Side-chain substitutions in a nanobody against a bacterial ABC transporter protein

The target, a bacterial ABC transport system ATP-binding protein: MAENLIEVRNLVTSYGRRVIHKGISFDVKKGEIFAIIGGSGAGKSTLLRVLLLLKEPDKGEVIFGGYDISRLSEAQKQQLRNRMGVLFQSDALFSSITVGDNIVYSIVKRKRVPPWIACEMAMVKLQLANLGVDAFSMYPGELSGGMKKKAALARALALDPDVLFLDEPTSGLDPISADEFDRTIRQIVDIMGITVVMITHDLPSLLICDRVAVLAQGELVYCGSPQGLPEVGDPWVRQLVSGERGRRFLIGT

The starting nanobody: QVQLQESGGGLVQAGGSLRLSCVASGRISDDSEMVWFRQAPGKERKFVAAILDVYTSYAESVKGRFTISRDNAKNTVHLQMNSLKPEDTAVYYCHSRDADTGEQYWGKGTQVTVSS

In silico complex, binder last:
Amino acid sequence: MAENLIEVRNLVTSYGRRVIHKGISFDVKKGEIFAIIGGSGAGKSTLLRVLLLLKEPDKGEVIFGGYDISRLSEAQKQQLRNRMGVLFQSDALFSSITVGDNIVYSIVKRKRVPPWIACEMAMVKLQLANLGVDAFSMYPGELSGGMKKKAALARALALDPDVLFLDEPTSGLDPISADEFDRTIRQIVDIMGITVVMITHDLPSLLICDRVAVLAQGELVYCGSPQGLPEVGDPWVRQLVSGERGRRFLIGT
Amino acid sequence: QVQLQESGGGLVQAGGSLRLSCVASGRISDDSEMVWFRQAPGKERKFVAAILDVYTSYAESVKGRFTISRDNAKNTVHLQMNSLKPEDTAVYYCHSRDADTGEQYWGKGTQVTVSS
């Protein structure tokens, strides 16, 4: 069943007089990896905060799992957020506790489980994120950038979310580590059936994505398969596809 | 909207002590991590100490000399700095982060100068 997990309809957002989204519409299907790309200032971060129920839209509708979020109480919104996992671009892990405790803290905060069960859950999430259980007792400051991303992914999976939001997850990674992270995401989706929404500038990452939305100047200029990107008329997309990164993407398709 | 304000900096002789405070104006979640960073002139901003609930962590260079503590009732975090060295001279910044929302806030900093 190709059901929608997220539906966005005529979304308008602003900060003061600055309009960010000018009536954008799209859907995200259950079990897909859906990418959002666009140039700097296109509104990707604002869109992420709307989807996380951290910013209210000025107009339009956001439907999550069949529920119109405008009709939810704050308590209901928090319950919905507990069904979301998030990997933010930077500073995803608390530095004052271990990697394992970062995951355990997320679990015990929201669930009434014994600490030993939370530890077992955390170890499973580390393995799912392709990070060894030896990392459990390490502090974030002891990790490489790639290991930090995997640890942050494990924490994002802590509560078995319905949707995983990834904000520039391969930014700052060398190409080998970025490819490994992308493969890990694809495997998690294949194993768990989880839905992924990924904000990225990294065209090779689109090779693992089912669909991509292109956001330009507050408007959605494309939504479809990544293979359709070369046909998009938007100047930023054309420049992106015609560069060295675009050649790598085209070769891999 | 959260604003962080540091206080307690100043000039002190080597071997002396200072107590820094950081007050948050606005609601900060009990689950937020509070962090002290410092930045010497021309250098990168460096981690000093962090507190999440009762859990604390320290940079090796300050371990045993500095103590971080948190008063949730007053929305305040403190950094007690003992046995100060000239190498501790820097602008000290208070930082708050929330892993669930991605929200991060920085104070404007307070100058600490340790004379030999």

The site comprised a target loop carrying Phe94, Ser95, Ser96 and Ile97, with helical residues Arg49, Tyr105, Lys109 and Arg110 nearby. All structures and binding outcomes here came from computation, not measurement. Numbering runs sequentially along each chain, and each mutant was built on the template, meaning the best design so far.

Leu52Val with Ser57His raised predicted binding. In the binder's CDR2, the shorter Val52 kept the target's Phe94, gave up Ile97 and Tyr105, and gained a backbone hydrogen bond to Ser96. His57 still lay against Ser96, and its larger ring also reached Tyr139. Either change could have helped, and both entered the template.

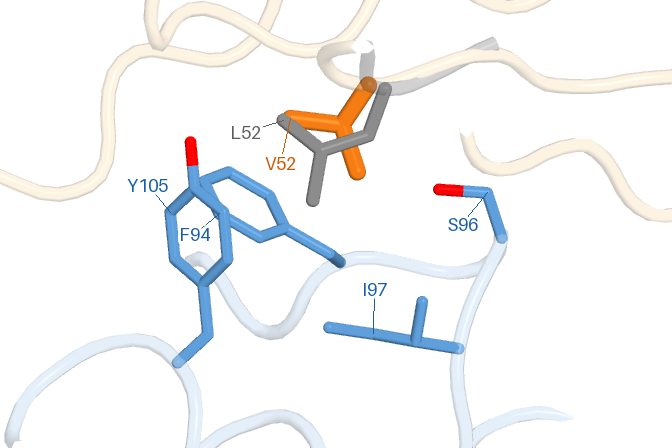
Leu52Val beside target Phe94, Ser96, Ile97 and Tyr105, with the old side chain gray, the new orange and the target blue. In every panel, a dashed line is a polar contact in that particular model; the text counts only contacts that most of the models share.

Val52Glu, Tyr55Val and Asp100Glu together yielded a far looser binder in the model, with no reliable pose. Binder Val52 and Tyr55 had rested on the target's Phe94 and Ile97, while Asp100 in CDR3 paired with Lys109 and Arg110. Placing a charge against that nonpolar patch was plausibly costly.

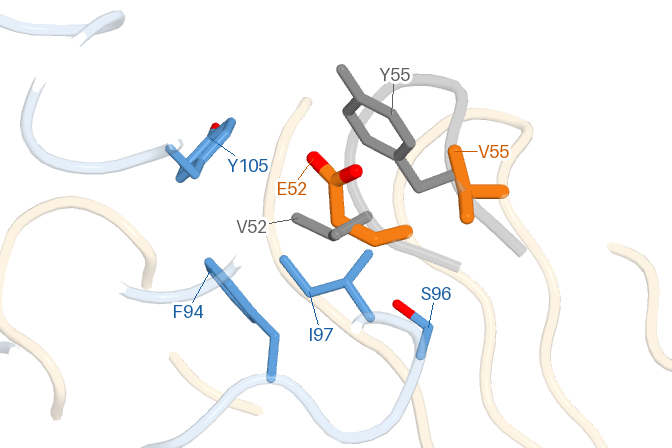
Val52Glu and Tyr55Val near target Phe94, Ser96, Ile97 and Tyr105.

With Asp31Tyr and Glu33Ser, modelled binding dropped sharply and no convincing complex emerged. In CDR1, Asp31 had formed a salt bridge with target Lys109 and a hydrogen bond to Tyr105. Glu33 had hydrogen-bonded to the backbone of Ser95 and Ser96, which a short serine probably could not reach.

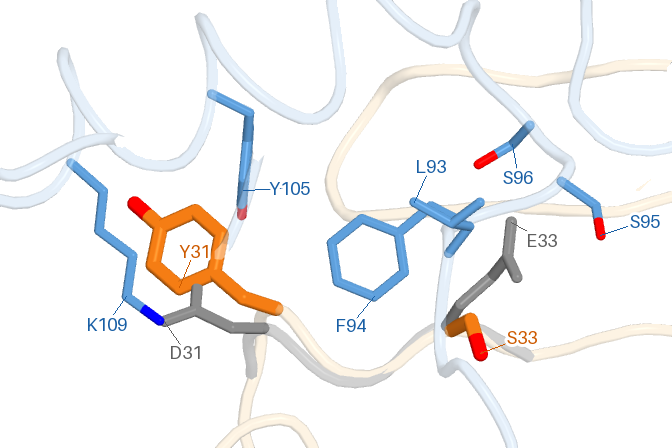
Glu33Ser and Asp31Tyr overlaid on the template's pose, near target Ser95, Ser96, Tyr105 and Lys109.

Tyr55Leu plus Ala99Gly rendered the binder far less potent by prediction, leaving its placement uncertain. Binder Tyr55 had covered target Ile97, and Ala99 had touched Phe94. Both substitutions removed surface that presumably helped seat the nanobody.

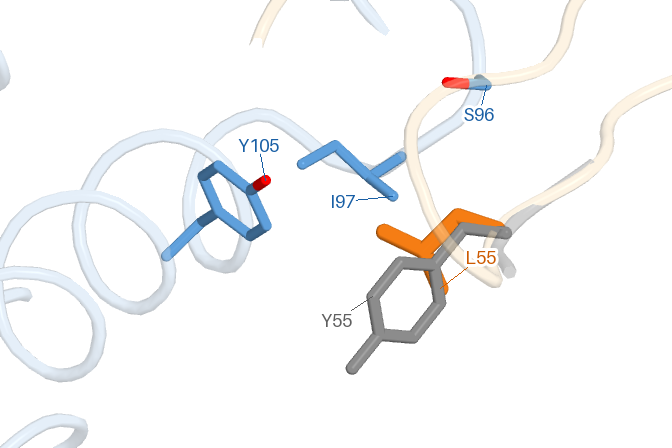
Tyr55Leu overlaid on the template's pose, near target Ser96, Ile97 and Tyr105.

Ala50Val with Gly102Ser was expected to make binding much weaker, and gave no trustworthy pose. Binder Ala50 had sat against target Ser95 and Ser96, while Gly102 only grazed Phe88. A branched valine may have crowded the serine loop, though the loss of glycine's flexibility could also have mattered.

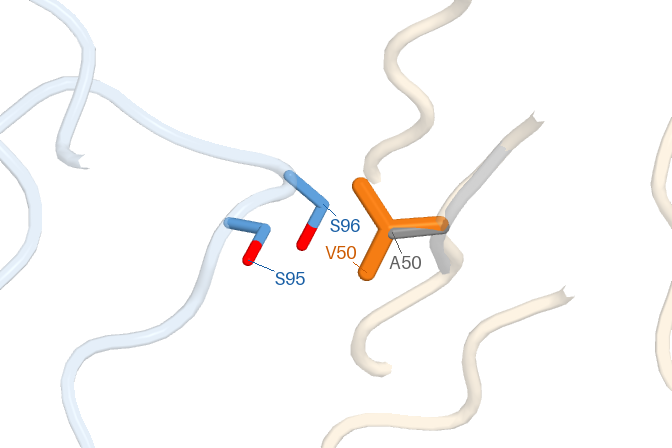
Ala50Val overlaid on the template's pose, beside target Ser95 and Ser96.

The predicted effect of Ala99Gly with Gly102Asn was detrimental. Binder Asn102 gained contact with target Phe88 and Ala92 and a hydrogen bond to Ser90, but Gly99 scarcely reached Phe94. Amid other shifts, the backbone hydrogen bonds from binder Val52 to Ser96 and Thr101 to Arg49 disappeared. Since a pose survived with Gly99, Tyr55Leu probably contributed to the earlier collapse of that pairing.

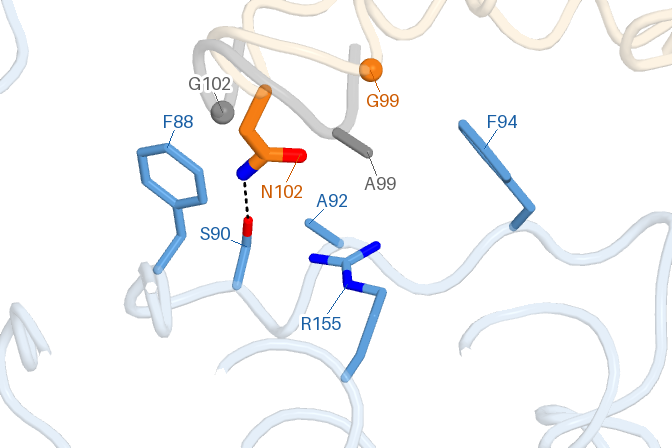
Gly102Asn and Ala99Gly near target Phe88, Ser90, Ala92 and Phe94.

Asp31Trp, Ala99Leu and Glu103Trp lowered computed binding. Binder Leu99 extended from target Phe94 to Tyr105 and Arg155. Trp31 lay against Tyr105 and Lys109, and Trp103 against Arg49, but the salt bridges to both basic residues were gone. The added packing apparently did not repay the lost charge pairing.

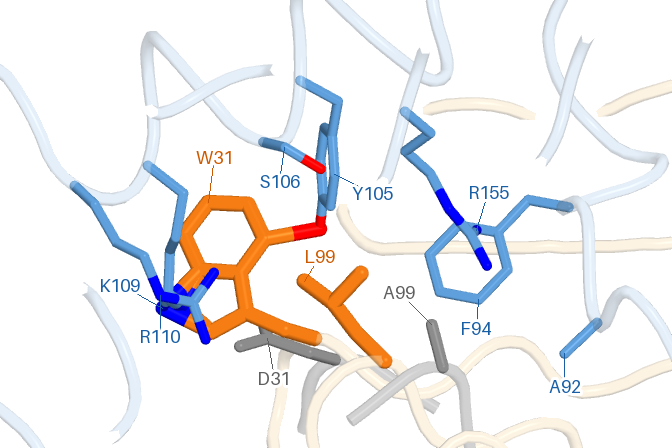
Ala99Leu and Asp31Trp near target Phe94, Tyr105, Lys109 and Arg155.

Glu33Asp and Ala50Ser, applied together, yielded a much looser predicted binder that could not be placed with confidence. Both positions had faced the target's Ser95 and Ser96. Aspartate kept the charge but was one carbon shorter, perhaps too short for the backbone hydrogen bonds, while serine added a hydroxyl where a methyl had fitted.

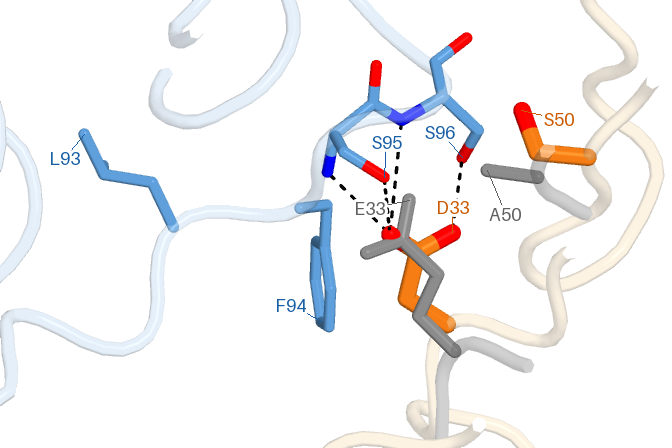
Glu33Asp and Ala50Ser beside target Leu93, Phe94, Ser95 and Ser96.

With Asp31Arg and Val52Thr, binding fell steeply in the model, and no dependable pose remained. Arginine put a positive charge where the binder had paired with target Lys109, inviting repulsion. Threonine kept valine's shape but brought a polar group toward Phe94.

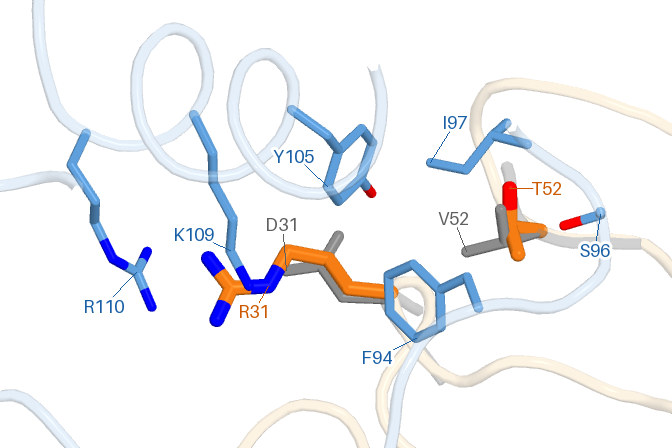
Asp31Arg and Val52Thr overlaid on the template's pose, near target Phe94, Tyr105 and Lys109.

Asp31Tyr, Ala50Leu and Ala99Ser left the binder far less potent by prediction, without a credible pose. They removed the acid facing target Lys109, added bulk against Ser95 and Ser96, and set a hydroxyl beside Phe94. The bulky Trp31 had retained a pose, so crowding at binder position 50 was a likelier suspect than size at 31.

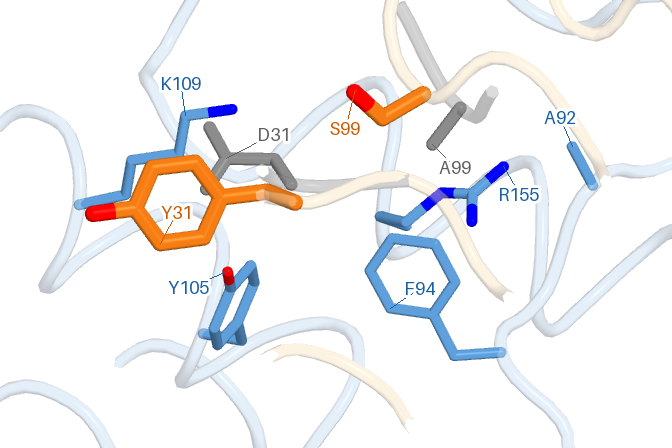
Asp31Tyr and Ala99Ser overlaid on the template's pose, near target Phe94, Tyr105 and Lys109.

Asp31Glu, Val52Leu and Glu103Asp were expected to make binding stronger. Binder Glu31 kept the salt bridge to target Lys109, though not the hydrogen bond to Tyr105, and Asp103 still paired with Arg49. The restored Leu52 regained Tyr105 while keeping Phe94 and the backbone bond to Ser96. Fuller hydrophobic contact with charges preserved may explain the gain, and all three were carried forward.

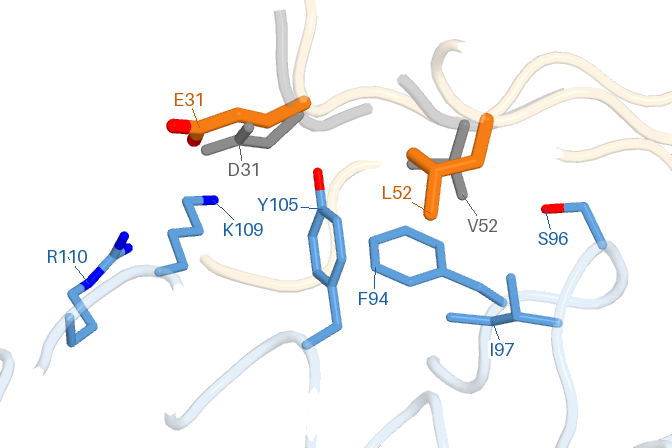
Val52Leu and Asp31Glu near target Phe94, Ser96, Tyr105 and Lys109.

The computed effect of Arg97Leu with Thr101Ser was favorable. In CDR3, Arg97 had hydrogen-bonded to target Ser95 and the Leu93 backbone, whereas Leu97 packed against Ala92 and Phe94. Ser101 stayed on Leu54 but lost the backbone bond to Arg49, and binder Leu52 lost its bond to Ser96. Nonpolar cover around Phe94 seemingly outweighed these losses, and the pair joined the template.

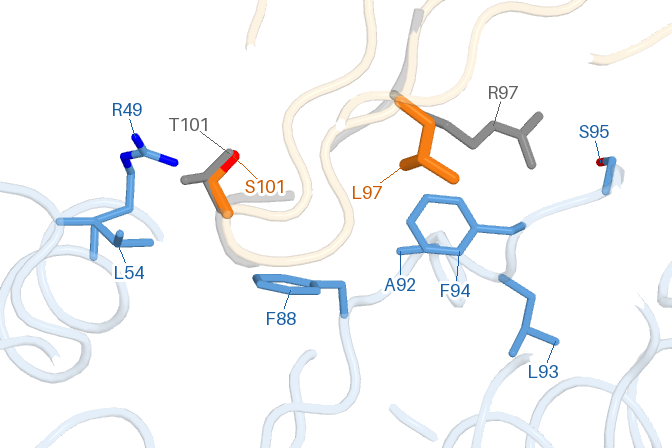
Arg97Leu and Thr101Ser near target Arg49, Leu54, Ala92, Leu93, Phe94 and Ser95.

Glu33Val, Leu52Arg and His57Met sent predicted binding far down, with no settled pose. Valine could not supply Glu33's hydrogen bonds to the target's serine loop, arginine brought charge to Phe94 and Tyr105, and methionine replaced the ring that had met Tyr139. Any of these might have been responsible.

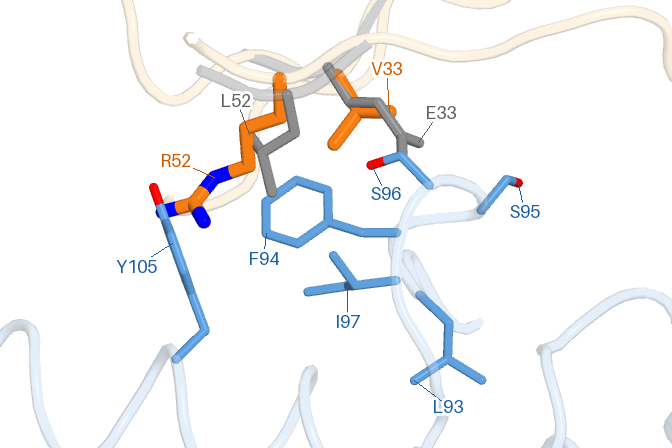
Leu52Arg and Glu33Val overlaid on the template's pose, near target Phe94, Ser95, Ser96 and Tyr105.

Glu33Tyr with Leu52Arg yielded a far looser binder in the model, again lacking a reliable pose. Binder His57 was intact here, so the other two positions sufficed for such a loss. Tyrosine probably could not mimic the carboxylate's grip on target Ser95 and Ser96, but its effect could not be separated from the arginine's.

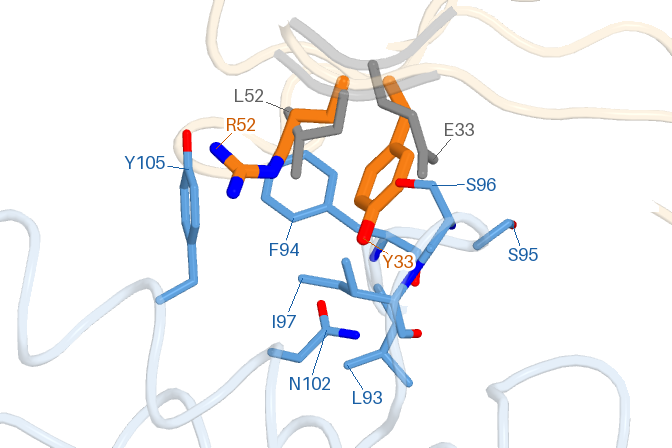
Glu33Tyr and Leu52Arg overlaid on the template's pose, near target Phe94, Ser95, Ser96 and Tyr105.

With Ala99Leu, Asp100Glu and Gln104Glu, modelled binding dropped. Binder Leu99 still touched target Phe94, and Glu104 kept the hydrogen bond to Ser90. Glu100, however, lost the salt bridges to Lys109 and Arg110 and only brushed its neighbors, suggesting that length mattered here as well as charge.

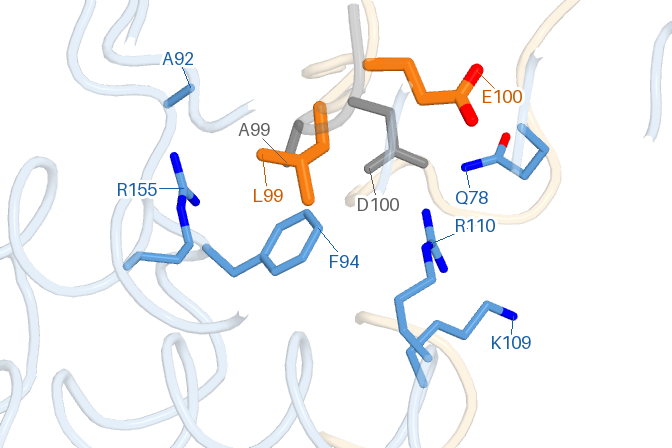
Ala99Leu and Asp100Glu near target Phe94, Lys109, Arg110 and Arg155.

The best design carried Asp31Glu, Ser57His, Arg97Leu, Thr101Ser and Glu103Asp. It was predicted to bind far better than the start, through a confidently modelled interface.

Its sequence: QVQLQESGGGLVQAGGSLRLSCVASGRISDESEMVWFRQAPGKERKFVAAILDVYTHYAESVKGRFTISRDNAKNTVHLQMNSLKPEDTAVYYCHSLDADSGDQYWGKGTQVTVSS

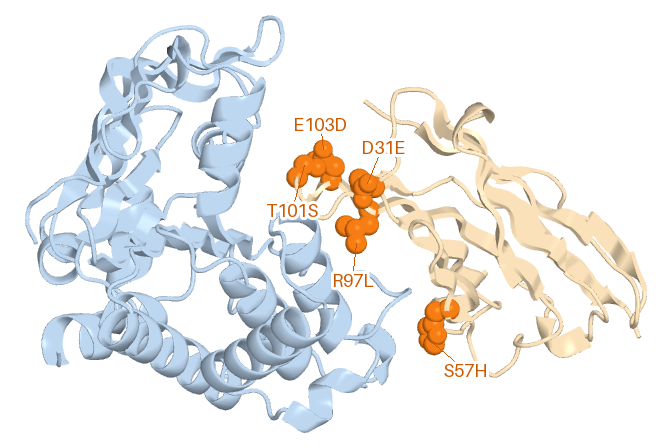
The final complex, with the target pale blue, the binder pale orange and the changed side chains as orange spheres.

Although substitutions always came in groups, the predictions favored a consistent pattern. The target's patch of Ala92, Phe94, Ile97 and Tyr105 suited nonpolar cover from binder Leu52, Tyr55, Leu97 and a small Ala99. Its Ser95 and Ser96 suited a full-length Glu33 and a compact Ala50, with His57 reaching Tyr139. Its basic residues suited acids: Asp100 for Lys109 and Arg110, and either aspartate or glutamate at binder positions 31 and 103. The predictions argued against replacing Glu33, enlarging Ala50, putting polar or charged side chains at 52, lengthening Asp100, or trading salt bridges for aromatic bulk.